Substitutions in a nanobody directed against a DUF1653 protein

The target was a DUF1653 domain-containing protein from Clostridium pasteurianum, and the sequence used may represent one domain of it.

Target sequence: MYRYYRHFKGNWYVVRSIGRDTDTIKSKVAYQTLYSNTEKNIKEGDEFYRDYDEFIVETDKEKYPNAEQKYRFMNVEELKKQLGEERVKEMVNNELFGGR

The binder was a nanobody (VHH), numbered here sequentially along its chain rather than by an antibody scheme.

Starting sequence: QVQLVESGGGSVQAGGSLRLSCAASGTGIRILAAGWFRQAPGKEREGVAALFPELGMTYYADSVKGRFTVSLDNAKNTVYLQMNSLKPEDTALYYCAALIEIRLSSGGVKHYVYWGQGTQVTVSA

The predicted pose of the binder on its target:
Amino acid sequence: MYRYYRHFKGNWYVVRSIGRDTDTIKSKVAYQTLYSNTEKNIKEGDEFYRDYDEFIVETDKEKYPNAEQKYRFMNVEELKKQLGEERVKEMVNNELFGGR
Amino acid sequence: QVQLVESGGGSVQAGGSLRLSCAASGTGIRILAAGWFRQAPGKEREGVAALFPELGMTYYADSVKGRFTVSLDNAKNTVYLQMNSLKPEDTALYYCAALIEIRLSSGGVKHYVYWGQGTQVTVSA
């Protein structure tokens, strides 16, 4: 299982776990940033929670026509299938380590 | 507190070899991925080589393919860059970066990207 996900804007995350809310029984995704963003007060390593249903939604191509990936969050294997291995290598190398 | 410490840089004649090391310090840590980057004076930093074991990926810049090899020793928490057939254009400050898994005393784990301070490589004609 691949735990590393790319948001369509080029930010990377690691998924820590997927669990169920005890009240609603709906699945929640716990994930952690691999980047910092001072303007949004995000520090590398910050942990976030999101409903699974919201995590798996498609990218709004009308609002974001230049987005490369079909889904708002995609793991590396999904990205390879959609964009090819060489493009994904560029993304990982440039975005996970570089530019921060 | 995790630190990445590079070593192995220095001066060498063209055609020579050097091995860079990047050791991750700290307790309860594991290197999940690592990369080497370089910056020559007046140029932008560029990726040289990277290893992503859980992603099944290894990256090399075209300029170093066949000459450089990146590797990871999990037992020592150390990343290596073996540089063979060095050329004057390989002269640069070399940085390592690593994705580190840290096991917390509370029982959870966290993931962070760390950078080293760099080690100079100088290749003379």

The site on the target combined a strand surface, including Tyr4, Val14, Arg16 and Gln32, with a helical region running from Val76 to Gly98 and nearby loop residues such as Glu44. In the starting model, the nanobody's CDR3 lay mainly against the strands and Glu44, while CDR2 reached from Tyr4 across the helices. All structures and changes in binding described here were computed, and none was measured experimentally. Each trial was compared with the parent sequence, meaning the best design up to that point.

The first trial combined A33G in CDR1 with L99Y in CDR3, and predicted affinity was lower. In the parent, Ala33 had grazed the target's Phe97 and Leu99 had rested against the target's Tyr4. The variant could not be placed reliably, so its contacts were unknown. Glycine may have loosened the backbone, or tyrosine may have been too bulky, but the two effects could not be separated.

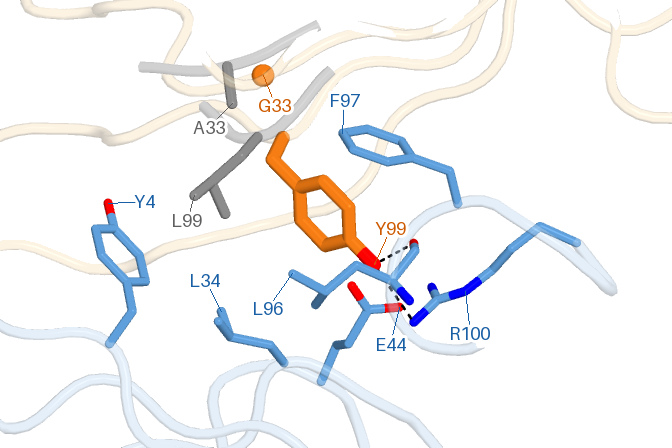
L99Y and A33G near the target's Tyr4, Leu34 and Phe97, with old side chains in gray, new ones in orange and target residues in blue. Throughout, dashed lines are the polar contacts of just the one model drawn; the text follows the consensus of the predictions, so the two can differ.

Y112R, in CDR3, left predicted affinity essentially unchanged. Arginine lay against the target's Glu44 as tyrosine had, without forming the salt bridge that their charges might suggest. Some contacts elsewhere disappeared, including the hydrogen bond from the binder's His111 to the target's Arg16. Either long side chain appeared able to cover this spot, and the parent was retained.

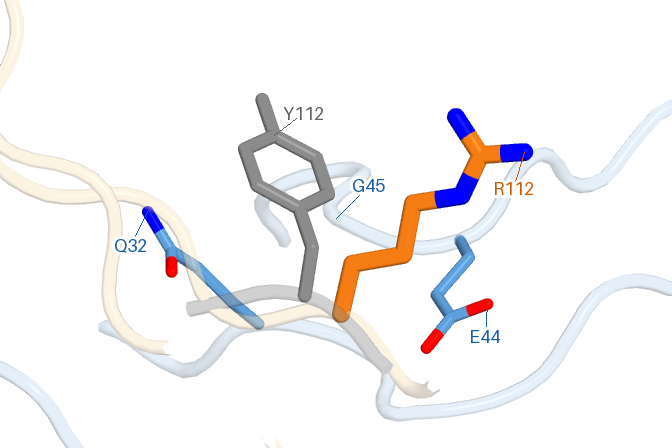
Y112R beside the target's Gln32, Glu44 and Gly45.

With Y59I in CDR2, predicted affinity was again about the same. Tyrosine had leaned on the target's Asn93, whereas the branched isoleucine also reached Lys89 and Val92. However, the binder's Glu54 and Leu55 lost their hydrogen bonds to the target's Tyr4 and Lys80, which may have offset the broader packing. The substitution was not kept.

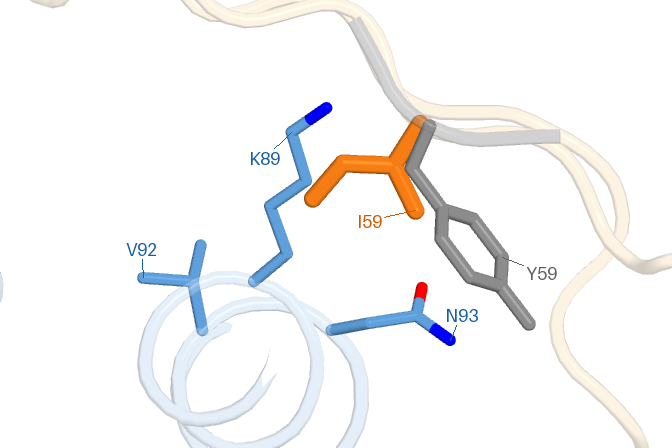
Y59I with the target's Lys89, Val92 and Asn93.

The CDR3 pair L99D and V109T lowered predicted affinity. Leu99 had provided a nonpolar surface for the target's Tyr4, while Val109 had touched the target's Arg16 and hydrogen-bonded to it through the backbone. No dependable arrangement emerged for the variant. Burying a charged aspartate against an aromatic ring would probably be costly, although this trial alone could not assign the loss to either substitution.

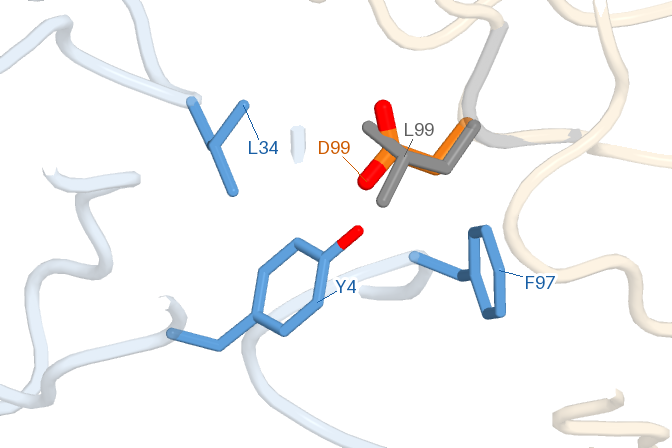
L99D near the target's Tyr4, Leu34 and Phe97, with the variant laid onto the parent's pose.

A34S, in CDR1, made no appreciable difference to predicted affinity. Alanine and serine both made only glancing contact with the target's Phe97, and the added hydroxyl found no partner on the target. A small side chain of either polarity seemed acceptable, and the parent stayed in place.

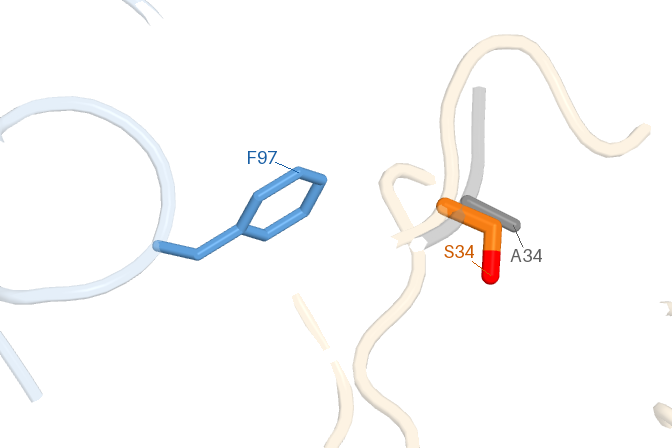
A34S beside the target's Phe97.

Predicted affinity also held steady after H111N in CDR3. Histidine had sat against the target's Val14 and hydrogen-bonded to Arg16, while the shorter asparagine only brushed these residues and their neighbours. The contacts did not explain why this loss cost so little. The substitution was not adopted.

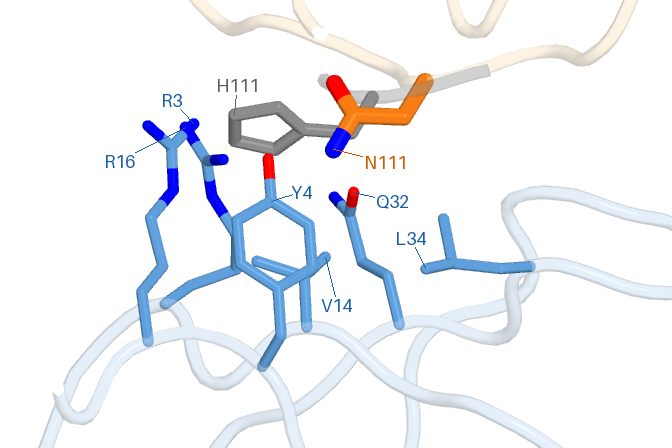
H111N among the target's Tyr4, Val14, Arg16, Gln32 and Leu34.

G35D, in CDR1, gave a lower predicted affinity. Gly35 had been in slight contact with the target's Phe97, and the aspartate variant had no well-defined binding position. Because glycine has no side chain, it may have left room for the phenylalanine ring. Aspartate would have brought both bulk and charge into that nonpolar space.

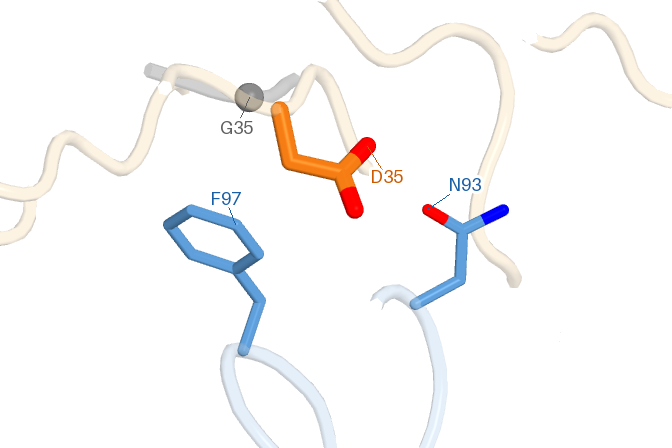
G35D near the target's Asn93 and Phe97.

When Y59G in CDR2 was combined with L99Y in CDR3, predicted affinity fell. The parent's Tyr59 and Leu99 had contacted the target's Asn93 and Tyr4, respectively, but the variant's placement was too uncertain to interpret. Every variant that replaced Leu99 had now fared worse, suggesting a need for a medium-sized hydrophobic side chain. Each had carried another substitution, however, and here the removal of the Tyr59 side chain could also have mattered.

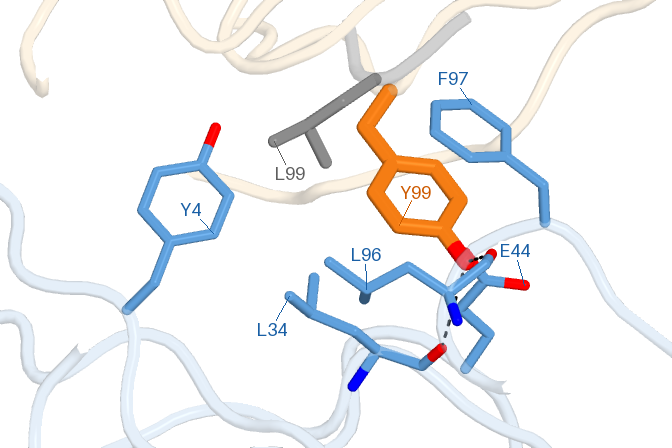
L99Y near the target's Tyr4, Leu34 and Phe97.

V109T alone, in CDR3, produced a predicted affinity comparable to the parent's and was not retained. Threonine, which resembles valine in shape, preserved the backbone hydrogen bond to the target's Arg16 but no longer packed against that residue. This tolerance pointed to L99D as the likelier cause of the loss when the two had been combined.

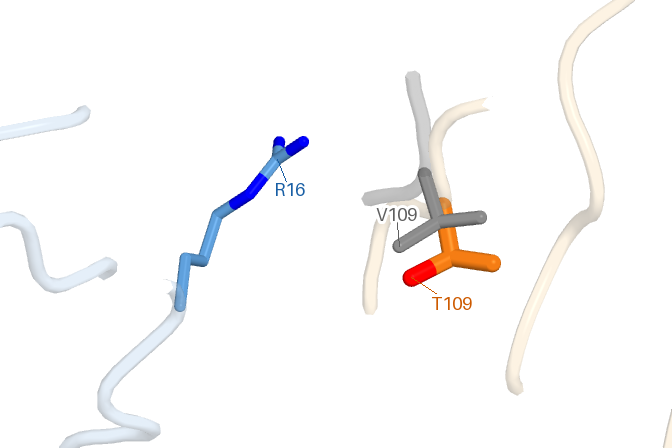
V109T beside the target's Arg16.

The CDR2 substitution F52L had little effect on predicted affinity. Phenylalanine had touched the target's Val92 and Phe97, whereas the smaller leucine kept only the Val92 contact. The binder's Ala33 settled against Phe97, perhaps compensating, although hydrogen bonds were lost elsewhere. An aromatic ring did not appear essential at this position, and the parent was kept.

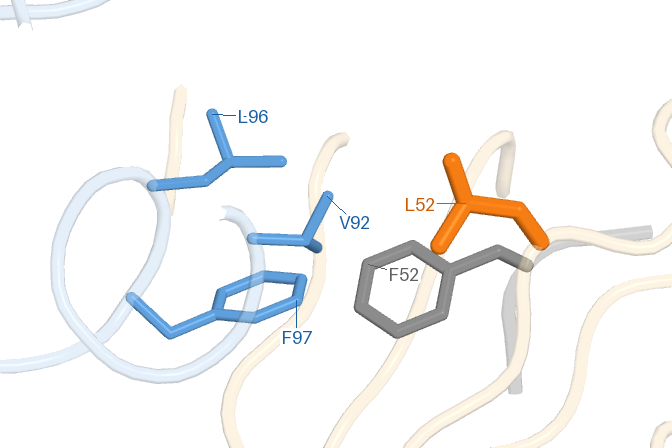
F52L with the target's Val92, Leu96 and Phe97.

T58G in CDR2 and K110S in CDR3 together left predicted affinity level with the parent's. Thr58 had only skimmed the target's Lys89, while glycine formed a backbone hydrogen bond to it. Lys110 had lain against the target's Gln32, which the short serine scarcely reached. A gain and a loss may have cancelled, or both may have been minor. Neither substitution was carried forward.

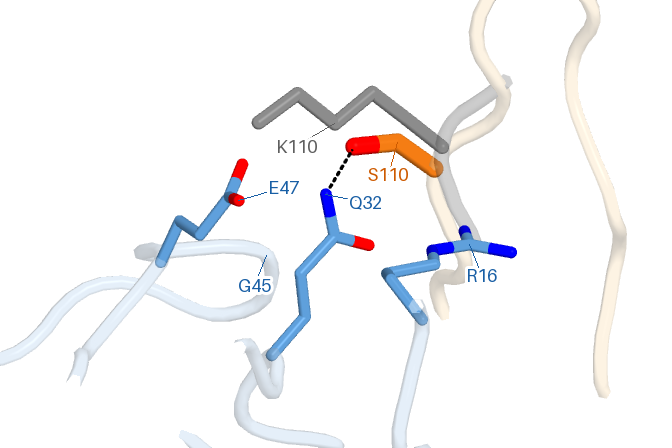
K110S near the target's Arg16, Gln32, Gly45 and Glu47.

Y59N, in CDR2, neither raised nor lowered predicted affinity noticeably. Where tyrosine had rested on the target's Asn93, asparagine hydrogen-bonded to it and also contacted Lys89. Elsewhere, the binder's Leu99 lost its packing with the target's Tyr4. Position 59 had thus accepted aromatic, aliphatic and polar side chains with no clear preference, and tyrosine was retained.

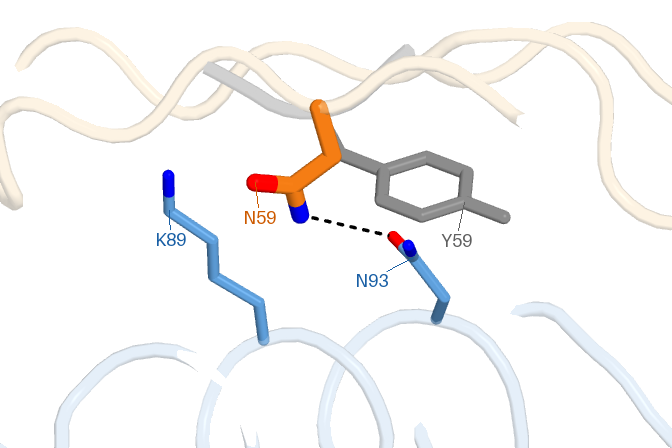
Y59N with the target's Lys89 and Asn93.

Combining G56A in CDR2 with G108Y in CDR3 gave no real change in predicted affinity. Neither glycine had made lasting contact with the target. Alanine made none either, and the new tyrosine merely grazed the target's Arg16. Both positions probably had room for a larger side chain because they lay outside the closely packed interface. The parent again stood.

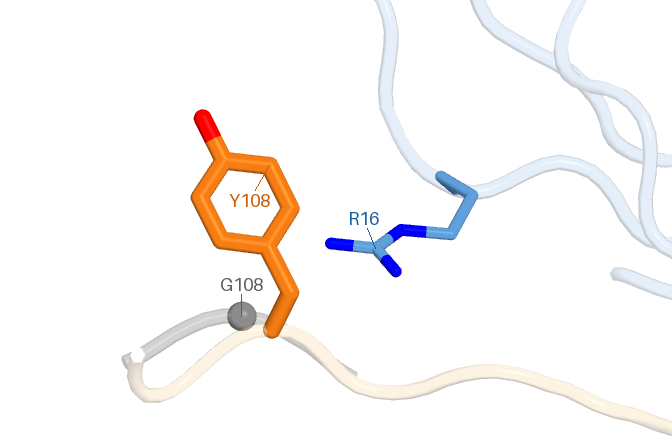
G108Y near the target's Arg16.

With G56E in CDR2 and E101R in CDR3, predicted affinity was much higher, and this variant became the parent sequence. Position 56 made no persistent target contact as either glycine or glutamate. Glu101 had formed a salt bridge with the target's Arg3, which arginine gave up without gaining a stable partner in this model. Elsewhere, contact with the target's Val92 passed from the binder's Phe52 to Met57. These changes did not account for so large a gain. The redistributed charge may have favored a better seating of the loops, but neither substitution was tested alone, and both were carried forward.

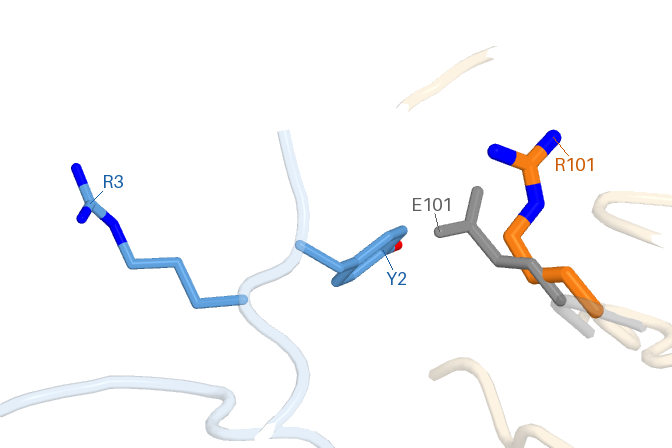
E101R near the target's Tyr2 and Arg3.

T58D, in CDR2, raised predicted affinity further and was incorporated into the parent. By this stage Thr58 had a backbone hydrogen bond to the target's Lys89. Aspartate kept that bond and added a salt bridge to the same lysine. Since no other contacts changed, the pairing of a short acidic side chain with the lysine's positive charge was the most plausible source of the gain.

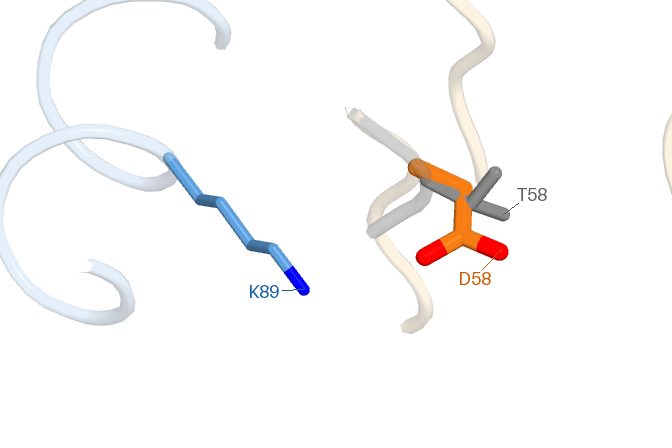
T58D beside the target's Lys89.

H111N in CDR3, applied to this parent, made predicted affinity much lower and was rejected. Histidine now lay against the target's Tyr2 and Val14, hydrogen-bonded to Arg16 and made a backbone hydrogen bond to Gln32. Asparagine retained only faint contacts, and the binder's neighbouring Lys110 lost a salt bridge to the target's Glu47. The same substitution had been neutral in the starting sequence. Histidine had probably become more important as its contacts grew, so the earlier tolerance did not transfer to the new parent.

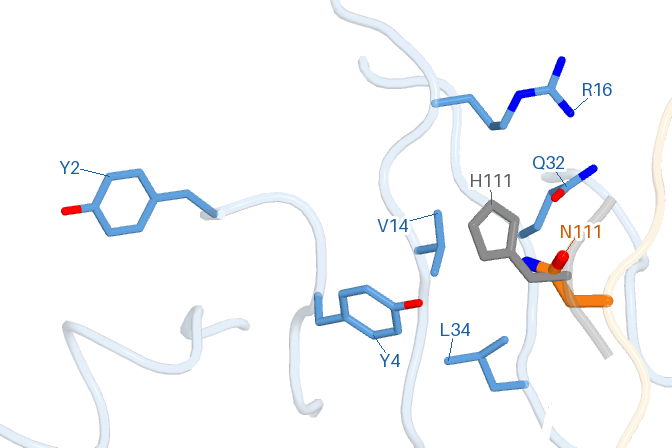
H111N among the target's Tyr2, Val14, Arg16 and Gln32.

A97W, at the base of CDR3, sharply lowered predicted affinity and was not kept. The binder's Ala97 had been only lightly in contact with the target's Phe97 in this parent, and tryptophan pressed more fully against it. However, the binder's Phe37 lost contact with the target's Asn93, Tyr112 parted from the target's Glu44, and Lys110 lost its hydrogen bond to the backbone of the target's Gly45. The large indole ring may have won local packing by pushing the surrounding interface out of place.

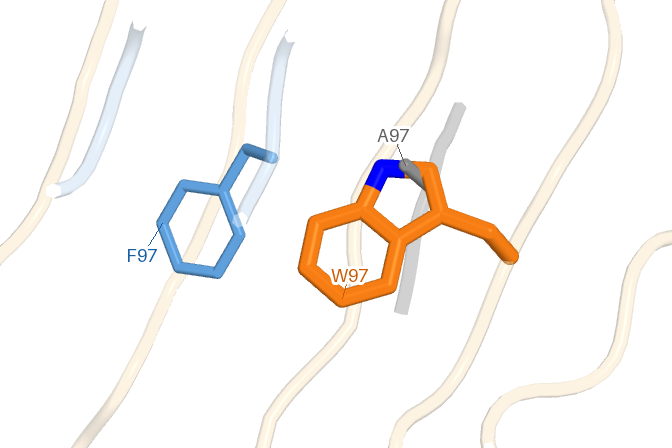
A97W beside the target's Phe97.

The best design overall therefore carried G56E, T58D and E101R. Its predicted affinity was much higher than that of the starting sequence, although confidence in the modelled interface was only moderate.

Final sequence: QVQLVESGGGSVQAGGSLRLSCAASGTGIRILAAGWFRQAPGKEREGVAALFPELEMDYYADSVKGRFTVSLDNAKNTVYLQMNSLKPEDTALYYCAALIRIRLSSGGVKHYVYWGQGTQVTVSA

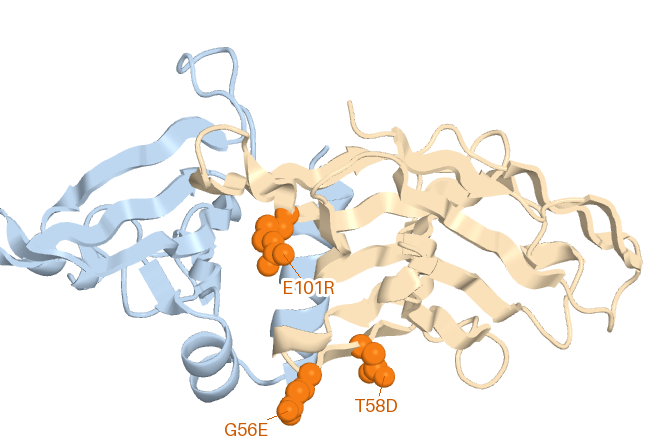
The final complex, with the target in pale blue, the binder in pale orange and the side chains that differ from the start as orange spheres.

Taken together, the predictions favored a binder that engaged both the helices and the strands of this target. On the helical side, the target's Phe97 was met by the binder's Ala33, Phe37 and Trp115, while Leu55 and Met57 supplied nonpolar contact with the target's Val76 and Val88. The target's Lys89 was best served by an acidic side chain at binder position 58. Small residues were favored at binder positions 35 and 97, where aspartate and tryptophan, respectively, were changes to avoid.

On the strand side, the predictions favored histidine at binder position 111, whose ring could both pack and hydrogen-bond, supported by Lys110 paired with the target's Glu47. They also favored keeping leucine at position 99 against the target's Tyr4, with aspartate and, less certainly, tyrosine best avoided. Glu56 and Arg101 were favored as a pair, with Arg101 resting on the target's Tyr2 in the final model, though their separate roles remained unresolved. Binder positions 34, 52, 59, 109 and 112 tolerated the single substitutions tried in the starting sequence, but that freedom would need checking again in any improved parent.